# Side-chain variants of a minibinder against cytidylate kinase

The target was cytidylate kinase from *Methanothrix thermoacetophila*.

Target sequence: MIITISGPPGSGTSTLARGLSEVLGVRWVNSGDLFRRIAAERGLSLKELGRLAEQGPEIDYLIDDAQRSLAKSGSGIFEGRLAGHMLDADLKIMLKTSLSVRASRIAKRENKSIEEALSEARAREECEARRYKMYYNIDINDLSIYDLIIDTGRWDERGTLSIALAAIRALK

Starting binder sequence: MTMEEKERILRLFRKMLEVSERRARENGNDPNLVRMVRAMRSLTAELERNLPTATDVFMDAYMDDFFELIPFFLFALDQAQERARRRQQ

Modelled complex:
């Protein structure tokens, strides 16, 4: 069983993914963190990887290690903006939250003003939407691919988890 | 970030692209692998074009975009290799 969780920053995707992983006993893969985490486990910063990329097999070895780390998963929670578009999943979940609510959550989490968080979130999302359309031919604002859309401004973390679990248990 | 550091990130992208291209060819140019390689190539080309003026925010965004593709490429690679193993057995 493969489940995808997508949403903009501050929409609660990691909280939901963690909760589902814990309750279902399946692995959680955050697509944005996987390679960085494997490099860090080997004591390598991204800058050191850039040096190693000049010569030798070290990048090949890291890719092989990352593949082995990902392998043997028949079930899992895949979190990422592209996950629903790139994976053939049994359930595709989108978390939706207003920009102002997401900015408030980011500001509190990162200890910055709401104005800073809002400006950064807006700029980042506009840039991502343009790149996703340009390079992947994906309209990240087209929600038609998702089986379940949850407004995490309306539902708290516990409610969001309960709704997602009900949907999963309703799969045949 | 210095220009030297930015150039090292671009070299990392190029190397990862090269490895990914080789793995796709080794696996019969599976359509899912080729699609991911095309995305990696486009991101690498965009970074190269913008490297002289790239801000740290821009560099971070491009690194995030590129590394997000890696798990999906590796998942597709594992599936292509599993299909090949089943045919040989």
């Amino acid at each position: 069983m493969i489940i995808t969780i997508s949403g903009p920053p501050g929409s609660g995707t990691s909280t939901l993914a963690r909760g589902l992983s814990e309750v279902l006993g399946v692995r959680w893969v955050n697509s944005g963190d996987l390679f960085r985490r494997i490099a860090a486990e080997r004591g390598l910063s991204l800058k050191e990887l850039g040096r190693l990329a000049e010569q030798g097999p070290e990048i090949d070895y890291l890719i092989d290690d990352a593949q082995r780390s990902l392998a043997k998963s028949g079930s899992g929670i895949f979190e990422g903006r592209l996950a629903g578009h790139m994976l053939d999943a049994d359930l595709k979940i989108m978390l939706k939250t207003s920009l102002s609510v997401r900015a408030s959550r980011i500001a509190k989490r990162e200890n910055k003003s709401i104005e800073e968080a809002l400006s950064e979130a807006r700029a980042r999302e506009e840039c991502e939407a343009r790149r996703y359309k340009m390079y992947y031919n994906i309209d990240i604002n087209d929600l038609s691919i998702y089986d379940l859309i949850i407004d995490t401004g309306r539902w708290d973390e516990r409610g969001t988890l309960s709704i997602a679990l009900a949907a999963i248990r309703a799969l045949k | 970030m210095t220009m030297e550091e930015k150039e090292r990130i671009l070299r990392l992208f190029r190397k990862m692209l090269e490895v990914s291209e080789r793995r796709a060819r080794e696996n019969g140019n599976d359509p899912n692998l080729v699609r991911m390689v095309r995305a990696m190539r486009s991101l690498t080309a965009e970074l190269e074009r913008n490297l002289p003026t790239a801000t740290d925010v821009f560099m971070d965004a491009y690194m995030d975009d590129f590394f997000e593709l890696i798990p999906f490429f590796l998942f597709a690679l594992d599936q292509a290799q599993e299909r090949a193993r089943r045919r040989q057995q």

All structures and binding effects described here were computed rather than measured.

## Step 1: K15R/F75Y

Incorporating K15R/F75Y was predicted to leave the starting design's affinity about unchanged. In binder helix 1, R15 lay against target A53 and I59 as the lysine had, adding a hydrogen bond to the target's G56 backbone and a salt bridge to its D60. In helix 3, binder F75 had rested on target F78 and L87, whereas Y75 only grazed target L70 and L87. The two effects may have cancelled, and neither change was kept.

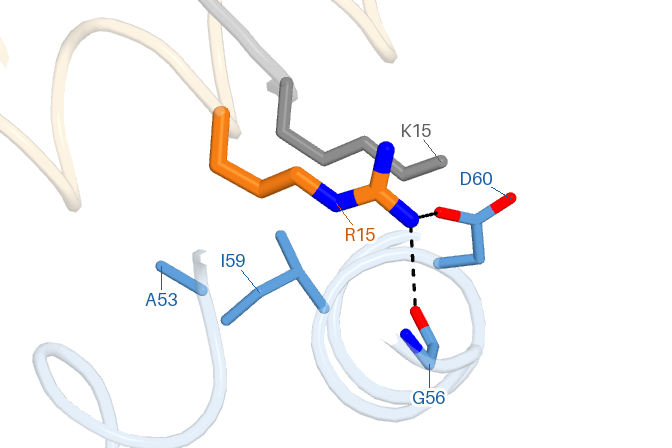
K15R beside target A53, G56, I59 and D60, with the old side chain in gray, the new one in orange and target residues in blue. Dashes in these pictures mark polar contacts in a single prediction; the text counts only contacts that most of the models share.

## Step 2: R8N/R35W

The binder with R8N/R35W roughly matched the starting design in predicted binding. In helix 1, N8 preserved the arginine's contact with target G50 and also met target R51. In helix 2, R35 had only brushed target H85 and M86, while W35 lay against target M86, Y136 and I138 and hydrogen-bonded to the Y136 backbone. Losses elsewhere, including the salt bridge from binder D64 to target R124, may have offset this broader contact. The pair was set aside.

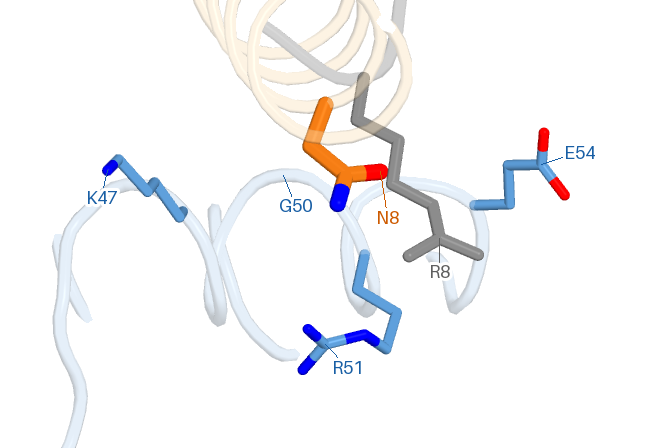
R8N with target K47, G50, R51 and E54.

## Step 3: D78Y

The binding prediction for D78Y was a loss relative to the starting design. The helix 3 aspartate had skirted target Q67 and A71, and the tyrosine settled against that alanine. Meanwhile, binder D64, F67 and E68 lost interactions with target R124, R36 and L82, respectively, suggesting that the bulky ring shifted the helix. D78 was retained.

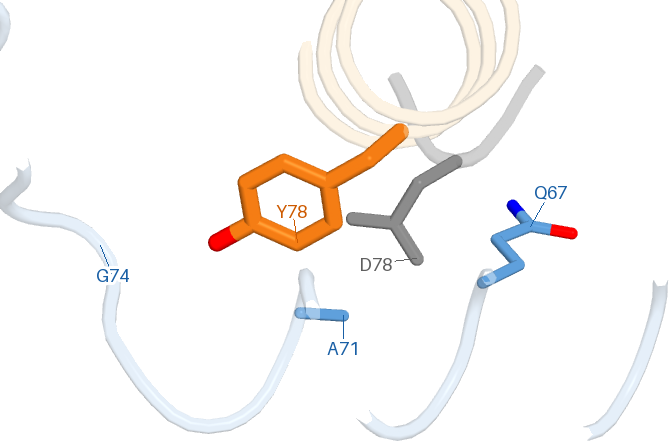
D78Y with target Q67, A71 and G74.

## Step 4: D65E

Calculations indicated that D65E, made in the starting design, was neutral toward complex formation. The longer helix 3 side chain maintained the salt bridge to target R131 and reached target Y132 and Y136, hydrogen-bonding to the latter. Other interactions lapsed, including that of binder I70 with target F35, and the variant was not adopted.

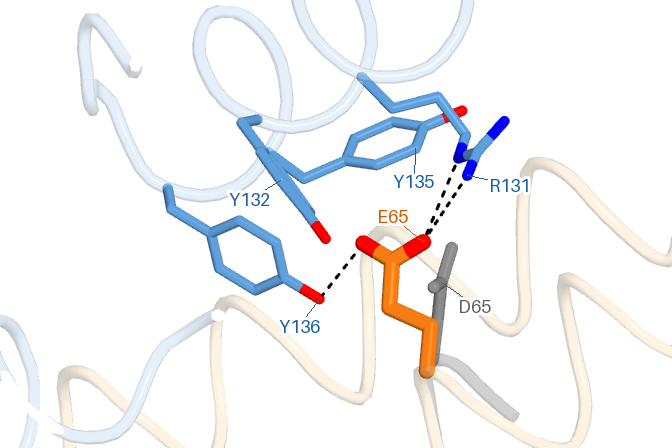
D65E with target R131, Y132, Y135 and Y136.

## Step 5: K15R/D65E

K15R/D65E probably weakened predicted binding. Binder R15 again added bonds to target G56 and D60, but binder E65 offered only the salt bridge to target R131 that aspartate had already made. Binder L43 and L69 also parted from target Y135 and Y136, so poorer packing on these tyrosines may have outweighed the polar gains. The starting design remained the best so far.

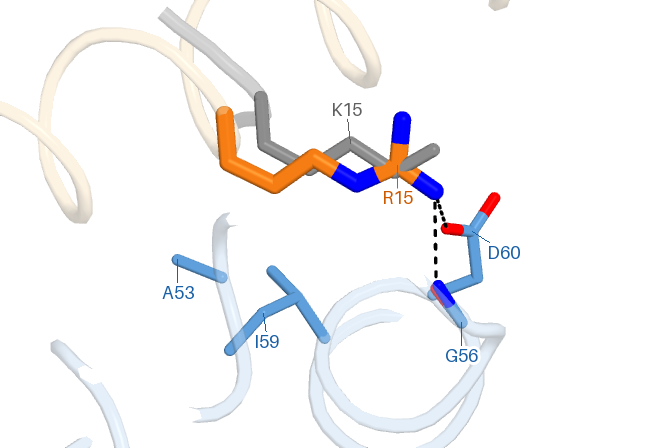
K15R with target A53, G56, I59 and D60.

## Step 6: P71Q

The P71Q variant and the best design so far were predicted to bind about equally. The helix 3 proline had sat against target S31 and L34. Glutamine held those contacts, reached target F35 and hydrogen-bonded to the target backbone at N30 and G32. Burying an amide costs it its bonds to water, which may explain the lack of benefit. P71 stayed.

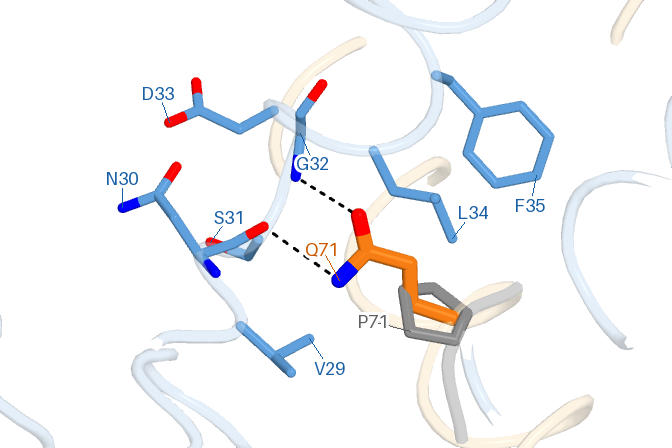
P71Q with target N30, S31, G32, L34 and F35.

## Step 7: V19I/S42A

Incorporating V19I/S42A was predicted to boost affinity. In helix 1, V19 had touched target D60 and I63, and the larger isoleucine extended this contact to target I59. In helix 2, A42 lay against target Y135 as the serine had. Fuller hydrophobic packing and alanine's preference for helices were both plausible causes, but neither change was tested alone. This variant became the best design so far.

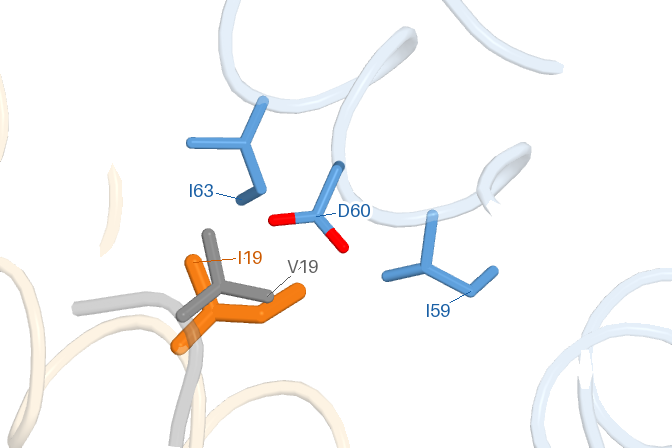
V19I with target I59, D60 and I63.

## Step 8: I19Y/I70M/F72W

The binder with I19Y/I70M/F72W was computed to perform about as well as the best design so far. Binder Y19 gave up target I59 and hydrogen-bonded to target D64. In helix 3, M70 rested on target F35 and I63, where isoleucine had only skimmed F35. Binder W72 retained most of the phenylalanine's neighbors, exchanging target L82 for F78 and E79. Together the substitutions offered no evident advantage and were dropped.

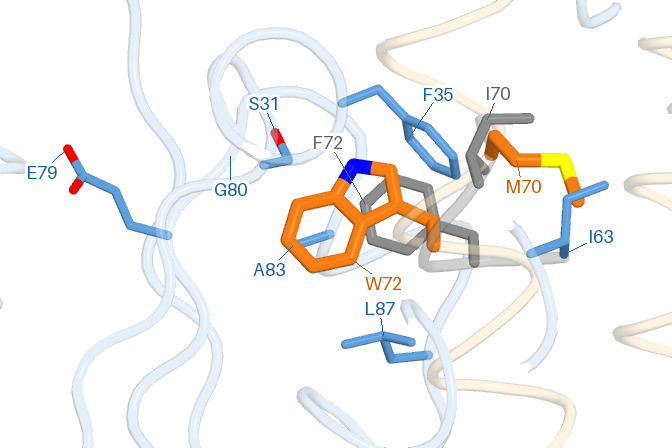
F72W and I70M with target S31, F35, I63, E79, A83 and L87.

## Step 9: R8N/M36I/E46M

For R8N/M36I/E46M, the prediction was essentially no change in binding. Binder N8 removed a positive charge near target K47 while still touching that lysine, and also met target G50. In helix 2, I36 took over the methionine's contact with target M86, and M46 replaced a hydrogen bond to target Y135 with nonpolar packing. Any relief of repulsion may have been balanced by contacts lost at binder P71, F75 and L77. None of the changes was kept.

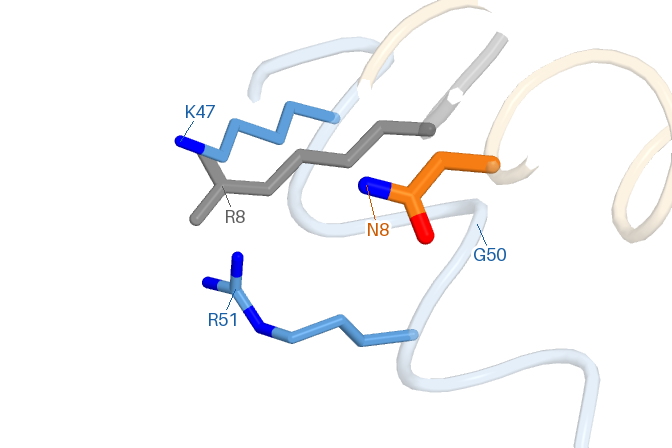
R8N with target K47, G50 and R51.

## Step 10: R22H

Calculations indicated that R22H neither favored nor disfavored complex formation appreciably. The helix 1 arginine had formed a salt bridge with target D60, whereas histidine found no stable partner. Binder R23 also lost its bridge to target D60, suggesting that these charge pairs contributed little or that a new one from binder K15 compensated. R22 was retained.

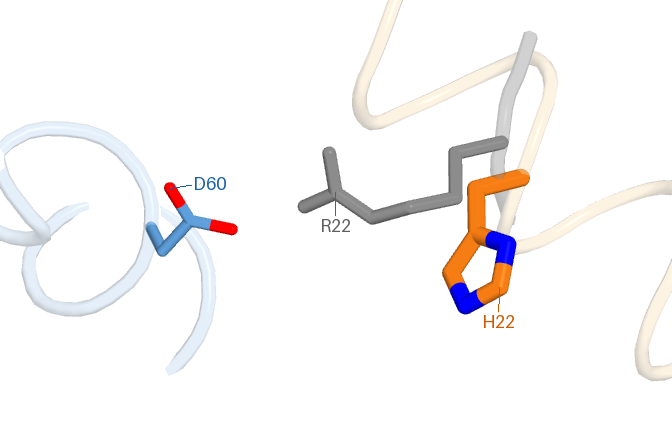
R22H with target D60.

## Step 11: D65E

D65E, now made on the V19I/S42A background, improved predicted binding. The glutamate preserved the aspartate's salt bridge to target R131 and added a hydrogen bond to target Y136, while binder E46 gained its own bridge to that arginine. The longer reach may have suited this patch, but only in context: the same change had been neutral in step 4 and probably unfavorable alongside K15R. The contacts did not fully explain the difference. E65 was carried forward.

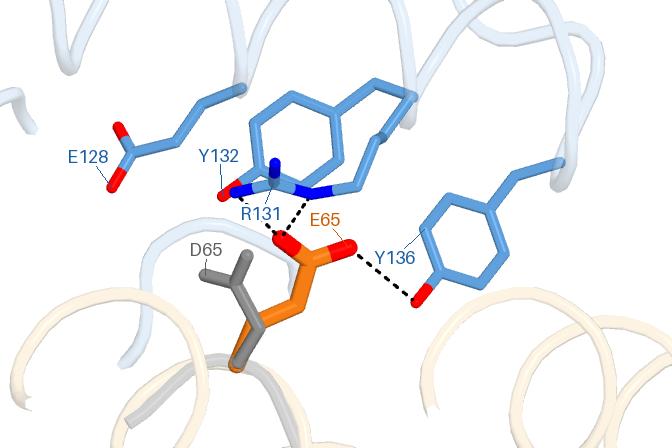
D65E with target E128, R131, Y132 and Y136.

## Step 12: A39M

Compared with the best design so far, the A39M variant was predicted to bind slightly tighter. The helix 2 alanine had touched only target Y136, whereas the flexible, nonpolar methionine spanned target M86 and Y136. Binder L69 lost contact with that tyrosine, which may have limited the benefit. M39 was kept.

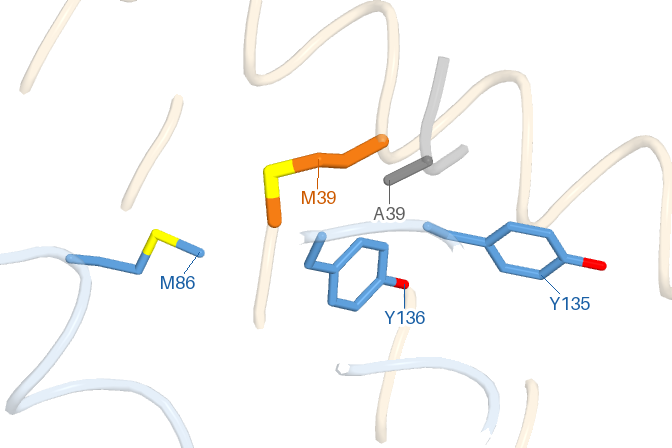
A39M with target M86, Y135 and Y136.

## Step 13: K15V/M16I/E68D

Incorporating K15V/M16I/E68D was predicted to reduce affinity sharply. In helix 1, V15 still met target A53 and I59, and I16 still met target F35. In helix 3, however, E68 had nestled against target S31 and the G80–L82 loop, hydrogen-bonding to the backbone of R81 and L82. The shorter D68 made only a hydrogen bond to target S31. Failure to reach the loop was the likeliest cause, although E68D was not tested alone. The variant was discarded.

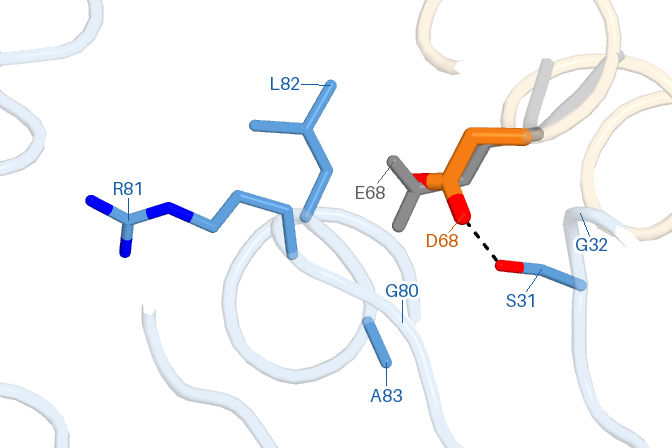
E68D with target S31, G80, R81 and L82.

## Step 14: M16I/E46D/F75Y

The binder with M16I/E46D/F75Y was predicted to outbind the best design so far. Each new residue kept its predecessor's partners: I16 lay on target F35, D46 formed a salt bridge with target R131 and a hydrogen bond with target Y135, and Y75 rested on target L87. Binder I70 gained contact with target F35, but the contacts gave no clear explanation, and no single change could be credited. All were kept, and the presence of M16I made it a less likely cause of the loss in step 13.

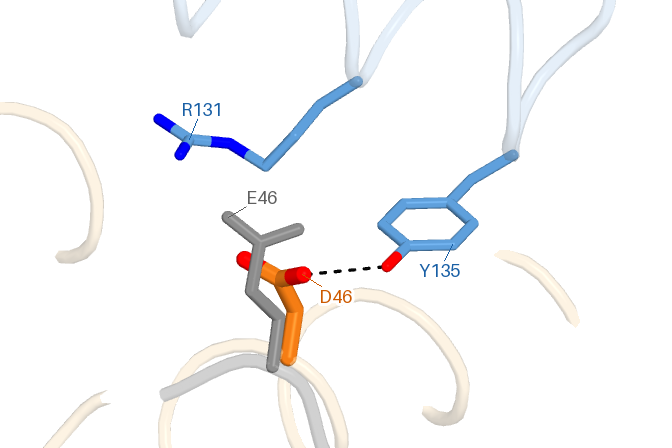
E46D with target R131 and Y135.

## The design carrying M16I/V19I/A39M/S42A/E46D/D65E/F75Y

The step 14 variant was the best overall. It had a confidently modelled interface and was predicted to bind far better than the starting design.

Final binder sequence: MTMEEKERILRLFRKILEISERRARENGNDPNLVRMVRMMRALTADLERNLPTATDVFMDAYMDEFFELIPFFLYALDQAQERARRRQQ

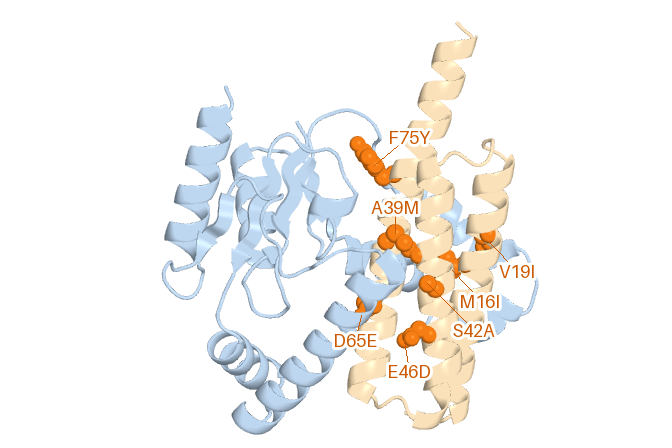
The final complex, with the target in pale blue, the binder in pale orange and side chains that differ from the start as orange spheres.

## What the predictions favored

The predictions favored nonpolar side chains at binder positions 12, 16 and 19, facing target F35, L49, I59 and I63. In helix 3, binder F67, P71, F72 and L74 continued this hydrophobic surface. In helix 2, methionine at 39 was slightly preferred against target M86 and Y136, and alanine at 42 was favored together with isoleucine at 19.

The preferred polar arrangement placed acids at binder positions 46 and 65 beside target R131, with the advantage of E65 depending on the background. Binder position 68 appeared to need glutamate's length to reach the backbone of target R81 and L82.

The predictions argued against tyrosine at binder position 78, the combination containing E68D, and probably K15R paired with D65E. Variants with larger aromatics at binder positions 19, 35 or 72, or extra hydrogen bonds at 71, made new contacts without a predicted gain in binding.